Substitutions in a minibinder against a Tsukamurella acyl-CoA thioesterase

Target sequence: MPKKTVEIQMRWSDMDLNAHVNNVLFLRYLEEARIRFMTDVWQAQTGDVAVLVAHQEIDYVRPLVYALEPARFDIWISDIGTSRYTFGYEVFDPAGNLCARAESTLVSIDPRTQRATPIPDDVRTELEAHLGEPVALHRRTSGRG

Starting binder sequence: GERLRPSSFYLDGYYFFEFELTRERDGEPPLPSLSQVAVPESELLTDEAFERARDEALARFLERVQ

Predicted structure:
Amino acid sequence: MPKKTVEIQMRWSDMDLNAHVNNVLFLRYLEEARIRFMTDVWQAQTGDVAVLVAHQEIDYVRPLVYALEPARFDIWISDIGTSRYTFGYEVFDPAGNLCARAESTLVSIDPRTQRATPIPDDVRTELEAHLGEPVALHRRTSGRG
Amino acid sequence: GERLRPSSFYLDGYYFFEFELTRERDGEPPLPSLSQVAVPESELLTDEAFERARDEALARFLERVQ
Repeated sequence: MPKKTVEIQMRWSDMDLNAHVNNVLFLRYLEEARIRFMTDVWQAQTGDVAVLVAHQEIDYVRPLVYALEPARFDIWISDIGTSRYTFGYEVFDPAGNLCARAESTLVSIDPRTQRATPIPDDVRTELEAHLGEPVALHRRTSGRG
Repeated sequence: GERLRPSSFYLDGYYFFEFELTRERDGEPPLPSLSQVAVPESELLTDEAFERARDEALARFLERVQ
């Protein structure tokens, strides 16, 4: 299966006044999930390659409420281009309720030139092994008959 | 109703445009959708270019969520 499951410990200091994860800090949880997903592939790179998180989309379907038990992030690759790739996420609370769907699009950057650079071959191989469907983000039906 | 909250900030050579749309319906929790887009500052050297990039990012977000 293209999905990996990553468990992310929530921090009480990340909660808003309603004891829900703050939206901006939720992006940091997505980042942690990406890093854990990419650990083996990222460590295989030797050189000076960076990434830009160029685009992120999040749909909340249930508040993610603080708990001592970790939240579960299902994460996969939803699209791969020459220099950019997209992570897909489904996020569950400790009770197993779906709370959010998200996508993050990353661009591989040569930090010396600040230009997009092709995804390294070893990284691309790992991304392709986890390629799955686009995330079912919320869309208003606008009729396309 | 719906409440849209746009914002932007600059970091490390990029402008980030953020949009949050919260739907307010009776009997349902207000659950937002969010978009964040990074645009290189080199593409935004005039007010017109900045406004165009912001408006394009907003239009794409609204097409998805409205």

Every structure and effect described here was predicted by computer rather than measured.

Round 1. Arg64Asn, in the binder's helix, was predicted to be strongly unfavorable. The arginine had formed salt bridges with the target's Glu57 and Asp59, packed against Glu57 and Leu137, and hydrogen-bonded to the His138 backbone. Short, neutral asparagine probably could not serve this acidic patch, and no reliable complex emerged.

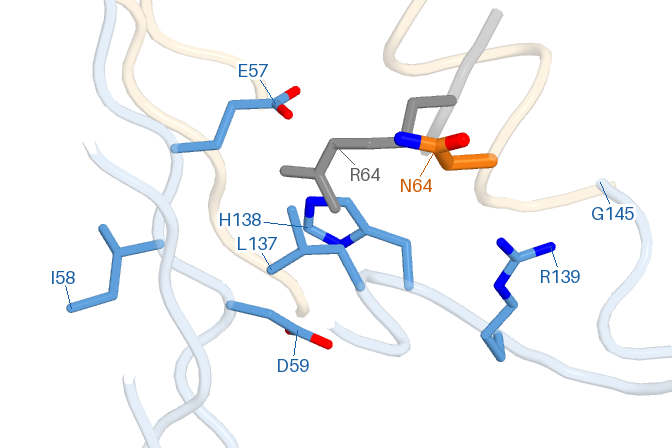
Arg64Asn (old side chain gray, new orange) is shown with target residues in blue, including Glu57, Asp59 and His138. Here and below, any dashes link polar atoms that lie close in one sampled model; some don't hold up in repeat predictions, and the text doesn't count them.

Round 2. Glu20Leu, in the second strand, together with Arg64Glu, was expected to weaken binding greatly. The variant could not be placed with confidence. Leucine removed the group that hydrogen-bonded to the target's Asn23, while glutamate put a negative charge where arginine had met acidic residues. Repulsion was plausible, though this round did not separate the substitutions.

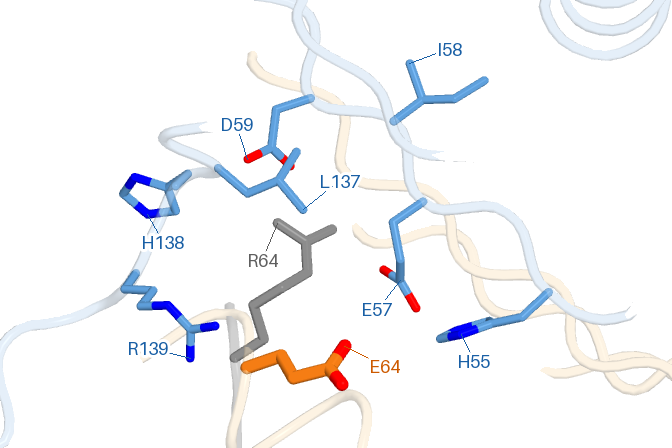
Arg64Glu, laid onto the earlier design's pose, is shown near the target's Glu57 and Asp59.

Round 3. With Arg25Tyr in a loop and Phe61His in the helix, predicted binding went down sharply. The binder's Arg25 had lain near the like-charged target Arg140, and its Phe61 had only grazed the target's Glu57. These marginal contacts did not explain why a dependable pose was lost.

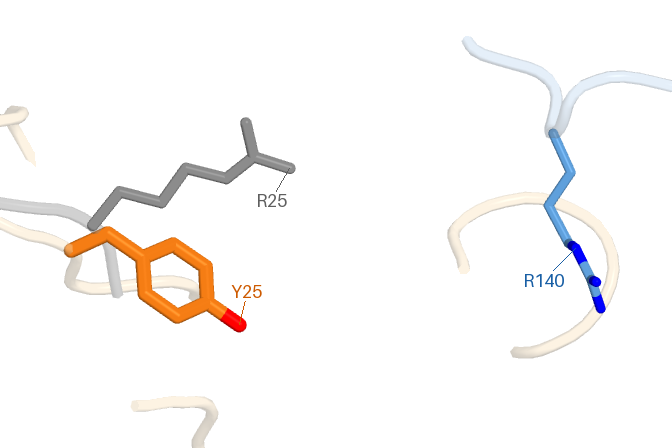
Arg25Tyr is shown with the target's Arg140.

Round 4. Glu20Asn decreased predicted affinity relative to the running best. Glutamate had hydrogen-bonded to the target's Asn23, whereas the shorter asparagine hardly reached it. That loss alone did not establish the cause.

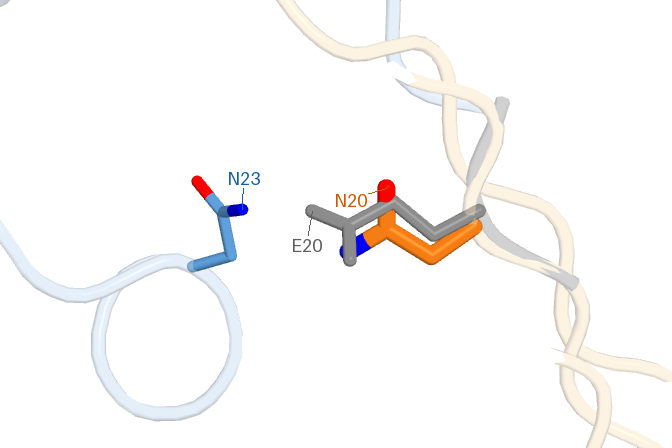
Glu20Asn is shown with the target's Asn23.

Round 5. Arg64Ala was computed to be highly unfavorable. A methyl group could supply neither the salt bridges to the target's Glu57 and Asp59 nor the reach to Leu137 and His138, and no trustworthy pose remained. As with asparagine, the result suggested a need for a long, positive side chain.

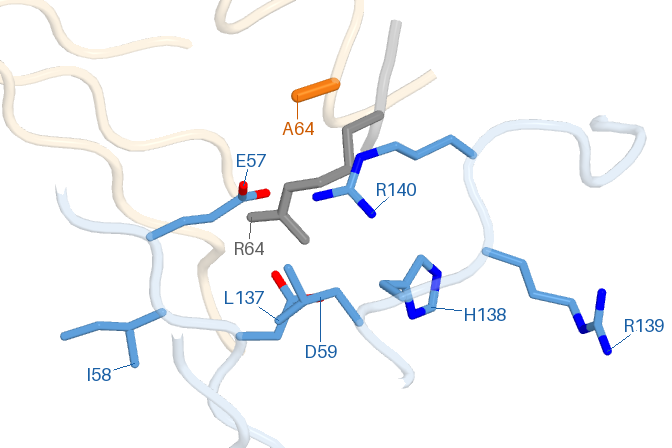
Arg64Ala is shown among the target's Glu57, Asp59, Leu137 and His138.

Round 6. Leu31Phe, in the third strand, was expected to weaken binding. Like leucine, phenylalanine rested on the target's Tyr60, Val61, Arg62 and Pro63. Elsewhere, binder Glu2 lost its salt bridge to target Arg140, binder Arg23 moved away from that same arginine, and binder Ser35 lost its hydrogen bond to target Glu57. The bulkier ring may have shifted the binder.

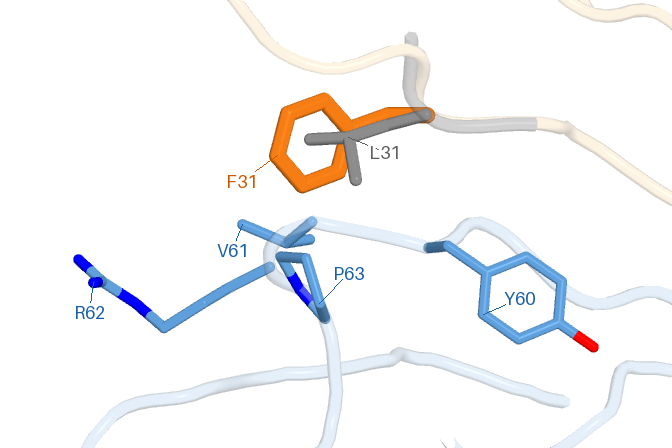
Leu31Phe is shown against the target's Tyr60, Val61, Arg62 and Pro63.

Round 7. When Glu20Leu was applied alone, predicted binding stayed about flat, and the substitution was not kept. Leucine scarcely touched the target's Asn23, but binder Leu34 gained packing on target Leu27, perhaps in compensation. The hydrogen bond thus appeared dispensable, which pointed to Arg64Glu as the main liability in round 2.

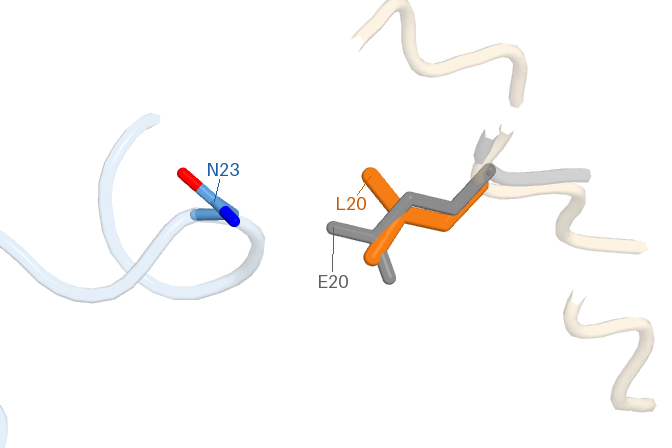
Glu20Leu is shown with the target's Asn23.

Round 8. Ala38Arg, in the third strand, increased predicted affinity and became the running best. Alanine had packed on the target's Ala54 and paired with its backbone. Arginine kept the pairing and added a hydrogen bond to the target's Val53 backbone, which may have outweighed the loss of a side-chain hydrogen bond between binder Gln36 and target Gln56.

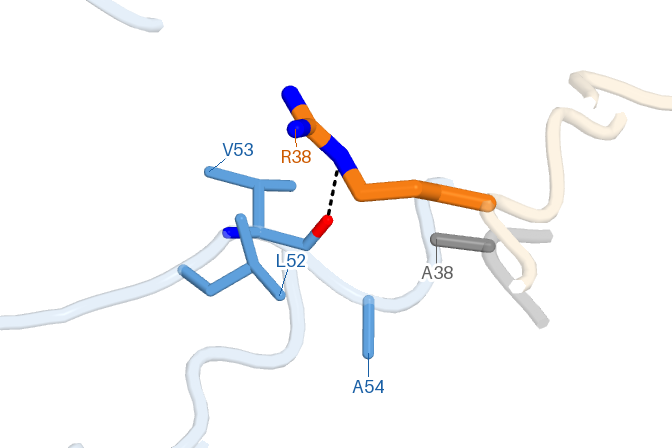
Ala38Arg is shown beside the target's Leu52, Val53 and Ala54.

Round 9. Leu31Tyr, combined with Gln66Tyr at the binder's C-terminus, was predicted to be very unfavorable. Tyr31 covered the same target stretch as leucine, Tyr60 to Pro63, while Tyr66 gave up glutamine's faint contact with the target's Arg139 and Arg140. A ring at position 31 had already fared poorly, but either substitution could have contributed.

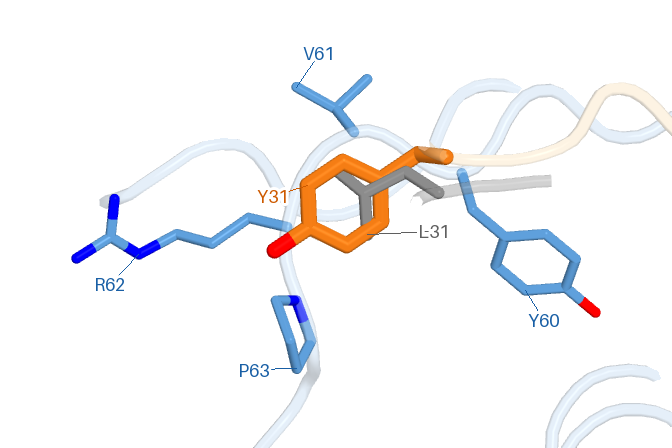
Leu31Tyr is shown against the target's Tyr60 to Pro63.

Round 10. Arg23Gly, in the second strand, was expected to weaken binding substantially. Neither residue held a steady contact with the target. Binder Arg60 gained packing and a hydrogen bond with target His55, but binder Leu31 left target Pro63 and binder Arg38 lost its bond to target Val53. Flexible glycine may have loosened the binder's sheet.

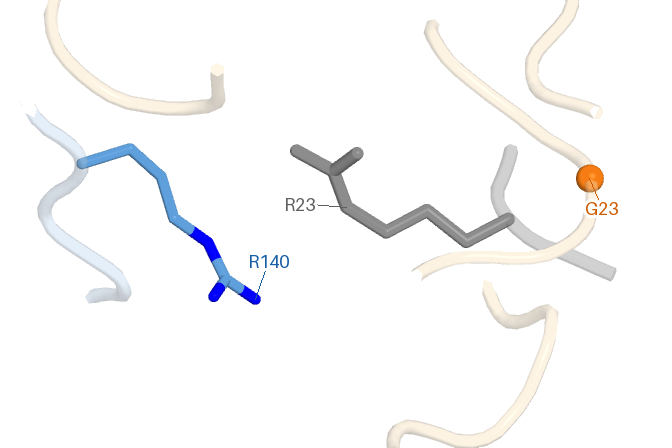
Arg23Gly is shown with the target's Arg140.

Round 11. With Pro32Val in the third strand, predicted binding went up, giving a new running best. Both residues packed on the target's Tyr60 and hydrogen-bonded to its backbone, but valine, branched and bearing a backbone NH, probably suited strand pairing better. Nearby, binder Arg25 gained a hydrogen bond to the target's Val61 backbone, and binder Pro29 settled on target Pro63. Binder Leu31 traded the target's Tyr60, Arg62 and Pro63 for His138.

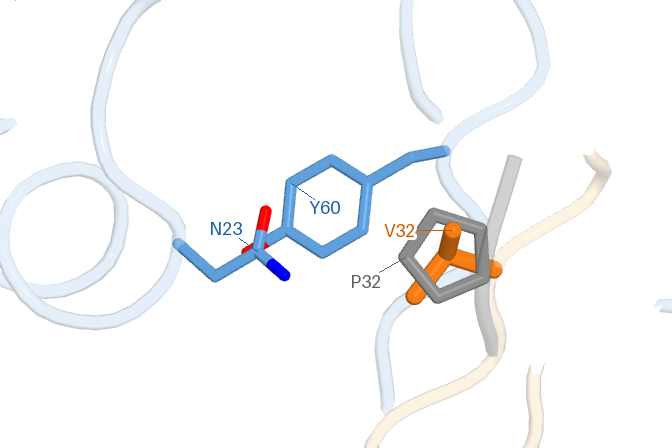
Pro32Val is shown with the target's Tyr60 and Asn23.

Round 12. Gln36His, in the middle of the third strand, lowered predicted affinity relative to the running best. Histidine preserved the backbone pairing with the target's Gln56 and added packing on Leu27, but binder Arg38 stopped packing on target Ala54. The rigid ring may have fitted less easily than glutamine.

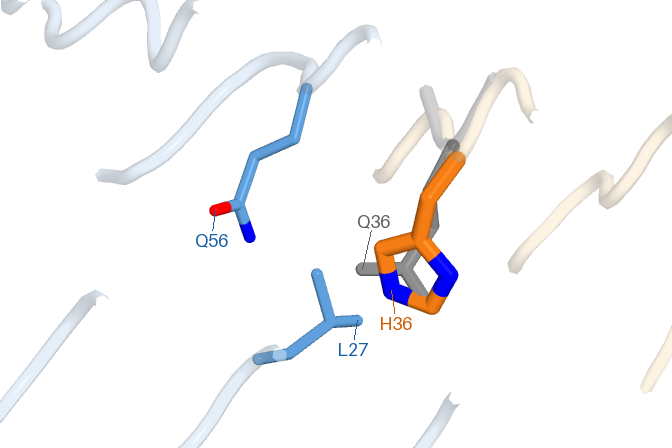
Gln36His is shown with the target's Leu27 and Gln56.

Round 13. Leu31Ser was computed to be markedly unfavorable. Leucine had packed on the target's Val61 and His138; serine made no lasting contact, and the binder adopted a different pose. Taken with the aromatic variants, this suggested that the site suited a medium-sized aliphatic side chain.

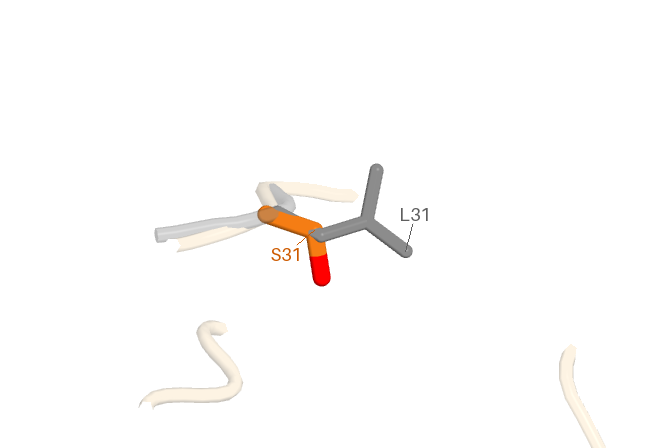
Leu31Ser is shown with the old binder laid onto the new pose and no target residue near enough to draw.

Round 14. Pro29Arg, in the loop before the third strand, was expected to weaken binding. Arginine still packed on the target's Pro63, and binder Glu2 and Val65 gained bonds to target Arg140. However, the binder's Glu20 and Arg25 lost their hydrogen bonds to the target's Asn23 and Val61, and binder Arg64 stopped packing on target Arg139. Proline's rigidity may have held the loop in place.

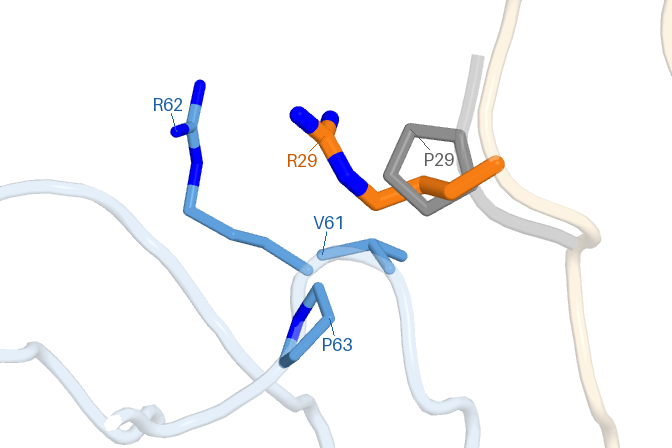
Pro29Arg is shown beside the target's Val61, Arg62 and Pro63.

Round 15. When Tyr14Leu in the second strand and Leu34Phe in the third were applied, predicted binding rose, and both entered the running best. Leu14 packed on the target's Leu52, as tyrosine had. Phe34 kept leucine's packing and backbone pairing with the target's Ile58 and also reached the helical Asn23 and Leu27. Binder Gln36 regained its side-chain bond to target Gln56, binder Pro40 met target Leu52, and binder Arg38 exchanged its bond to target Val53 for packing. The ring plausibly filled spare room, although neither substitution was tested alone.

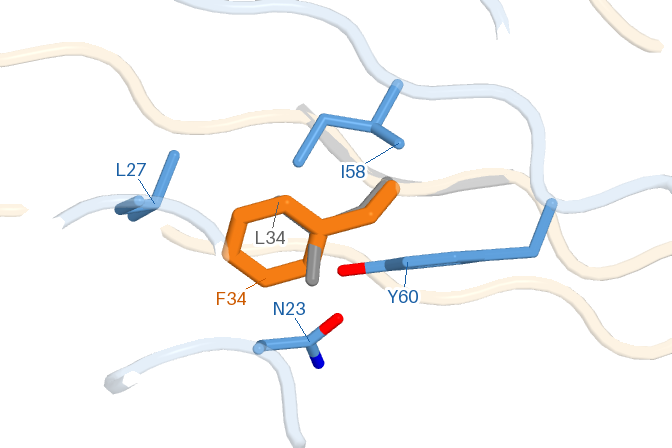
Leu34Phe is shown among the target's Asn23, Leu27, Ile58 and Tyr60.

Round 16. Pro40Val, late in the third strand, greatly decreased predicted affinity relative to the running best. Both residues packed on the target's Leu52. Binder Ser35 gained a hydrogen bond to target His55, while binder Gln36 lost one to target Gln56. These small changes did not account for so large an effect.

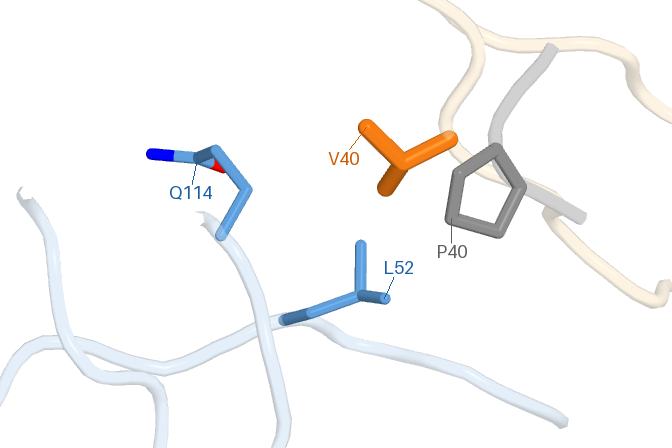
Pro40Val is shown with the target's Leu52 and Gln114.

Round 17. Ser33Phe in the third strand, with Arg60Leu in the helix, was predicted to be severely unfavorable. The binder's Ser33 had hydrogen-bonded to target Asp59, and its Arg60 had packed on target His55. Neither replacement kept a stable contact, and the pose changed. Hydrophobic groups probably suited this polar face poorly, though their separate effects were unknown.

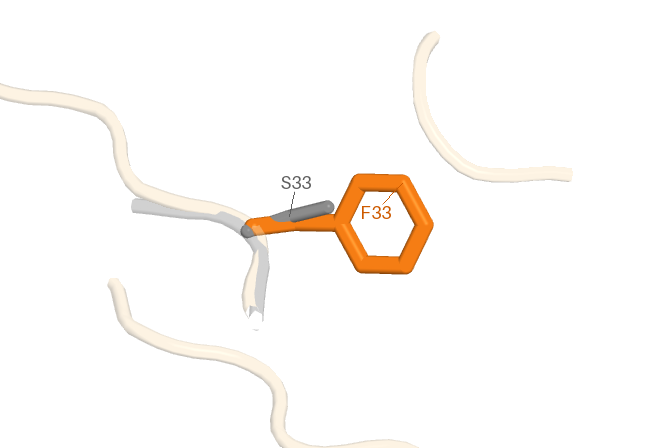
Ser33Phe is shown with the old binder laid onto the new pose and no target residue within drawing range.

The best design overall came from round 15 and carried Tyr14Leu, Pro32Val, Leu34Phe and Ala38Arg. Its interface was modelled with confidence, and its predicted binding far exceeded that of the starting design.

Final binder sequence: GERLRPSSFYLDGLYFFEFELTRERDGEPPLVSFSQVRVPESELLTDEAFERARDEALARFLERVQ

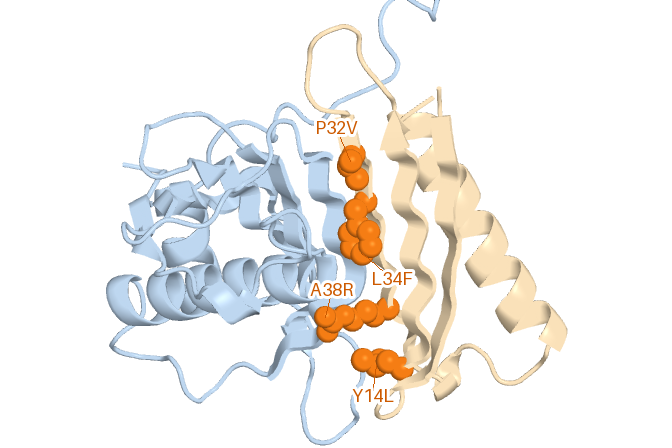
The final complex is shown with the target pale blue, the binder pale orange and the side chains that differ from the start as orange spheres.

The predictions favored a binder strand paired with the target's Ala54, Gln56, Ile58 and Tyr60 through the backbone of binder positions 38, 36, 34 and 32. Along it, they preferred leucine at 31, valine at 32, glutamine at 36 and arginine at 38. Phenylalanine at 34, facing the target's Leu27 and Ile58, was favored jointly with leucine at 14, against the target's Leu52. The target's acidic Glu57 and Asp59 called for polar partners, above all the binder's Arg64, accompanied by Ser33 and Ser35.

The predictions argued against a short or acidic residue at binder position 64, a ring or serine at 31, asparagine at 20, glycine at 23 and histidine at 36. They also disfavored making 33 and 60 hydrophobic together, or changing Arg25 and Phe61 together. Proline was best kept at 29 and 40, where the replacements touched the same target residues yet lowered predicted affinity.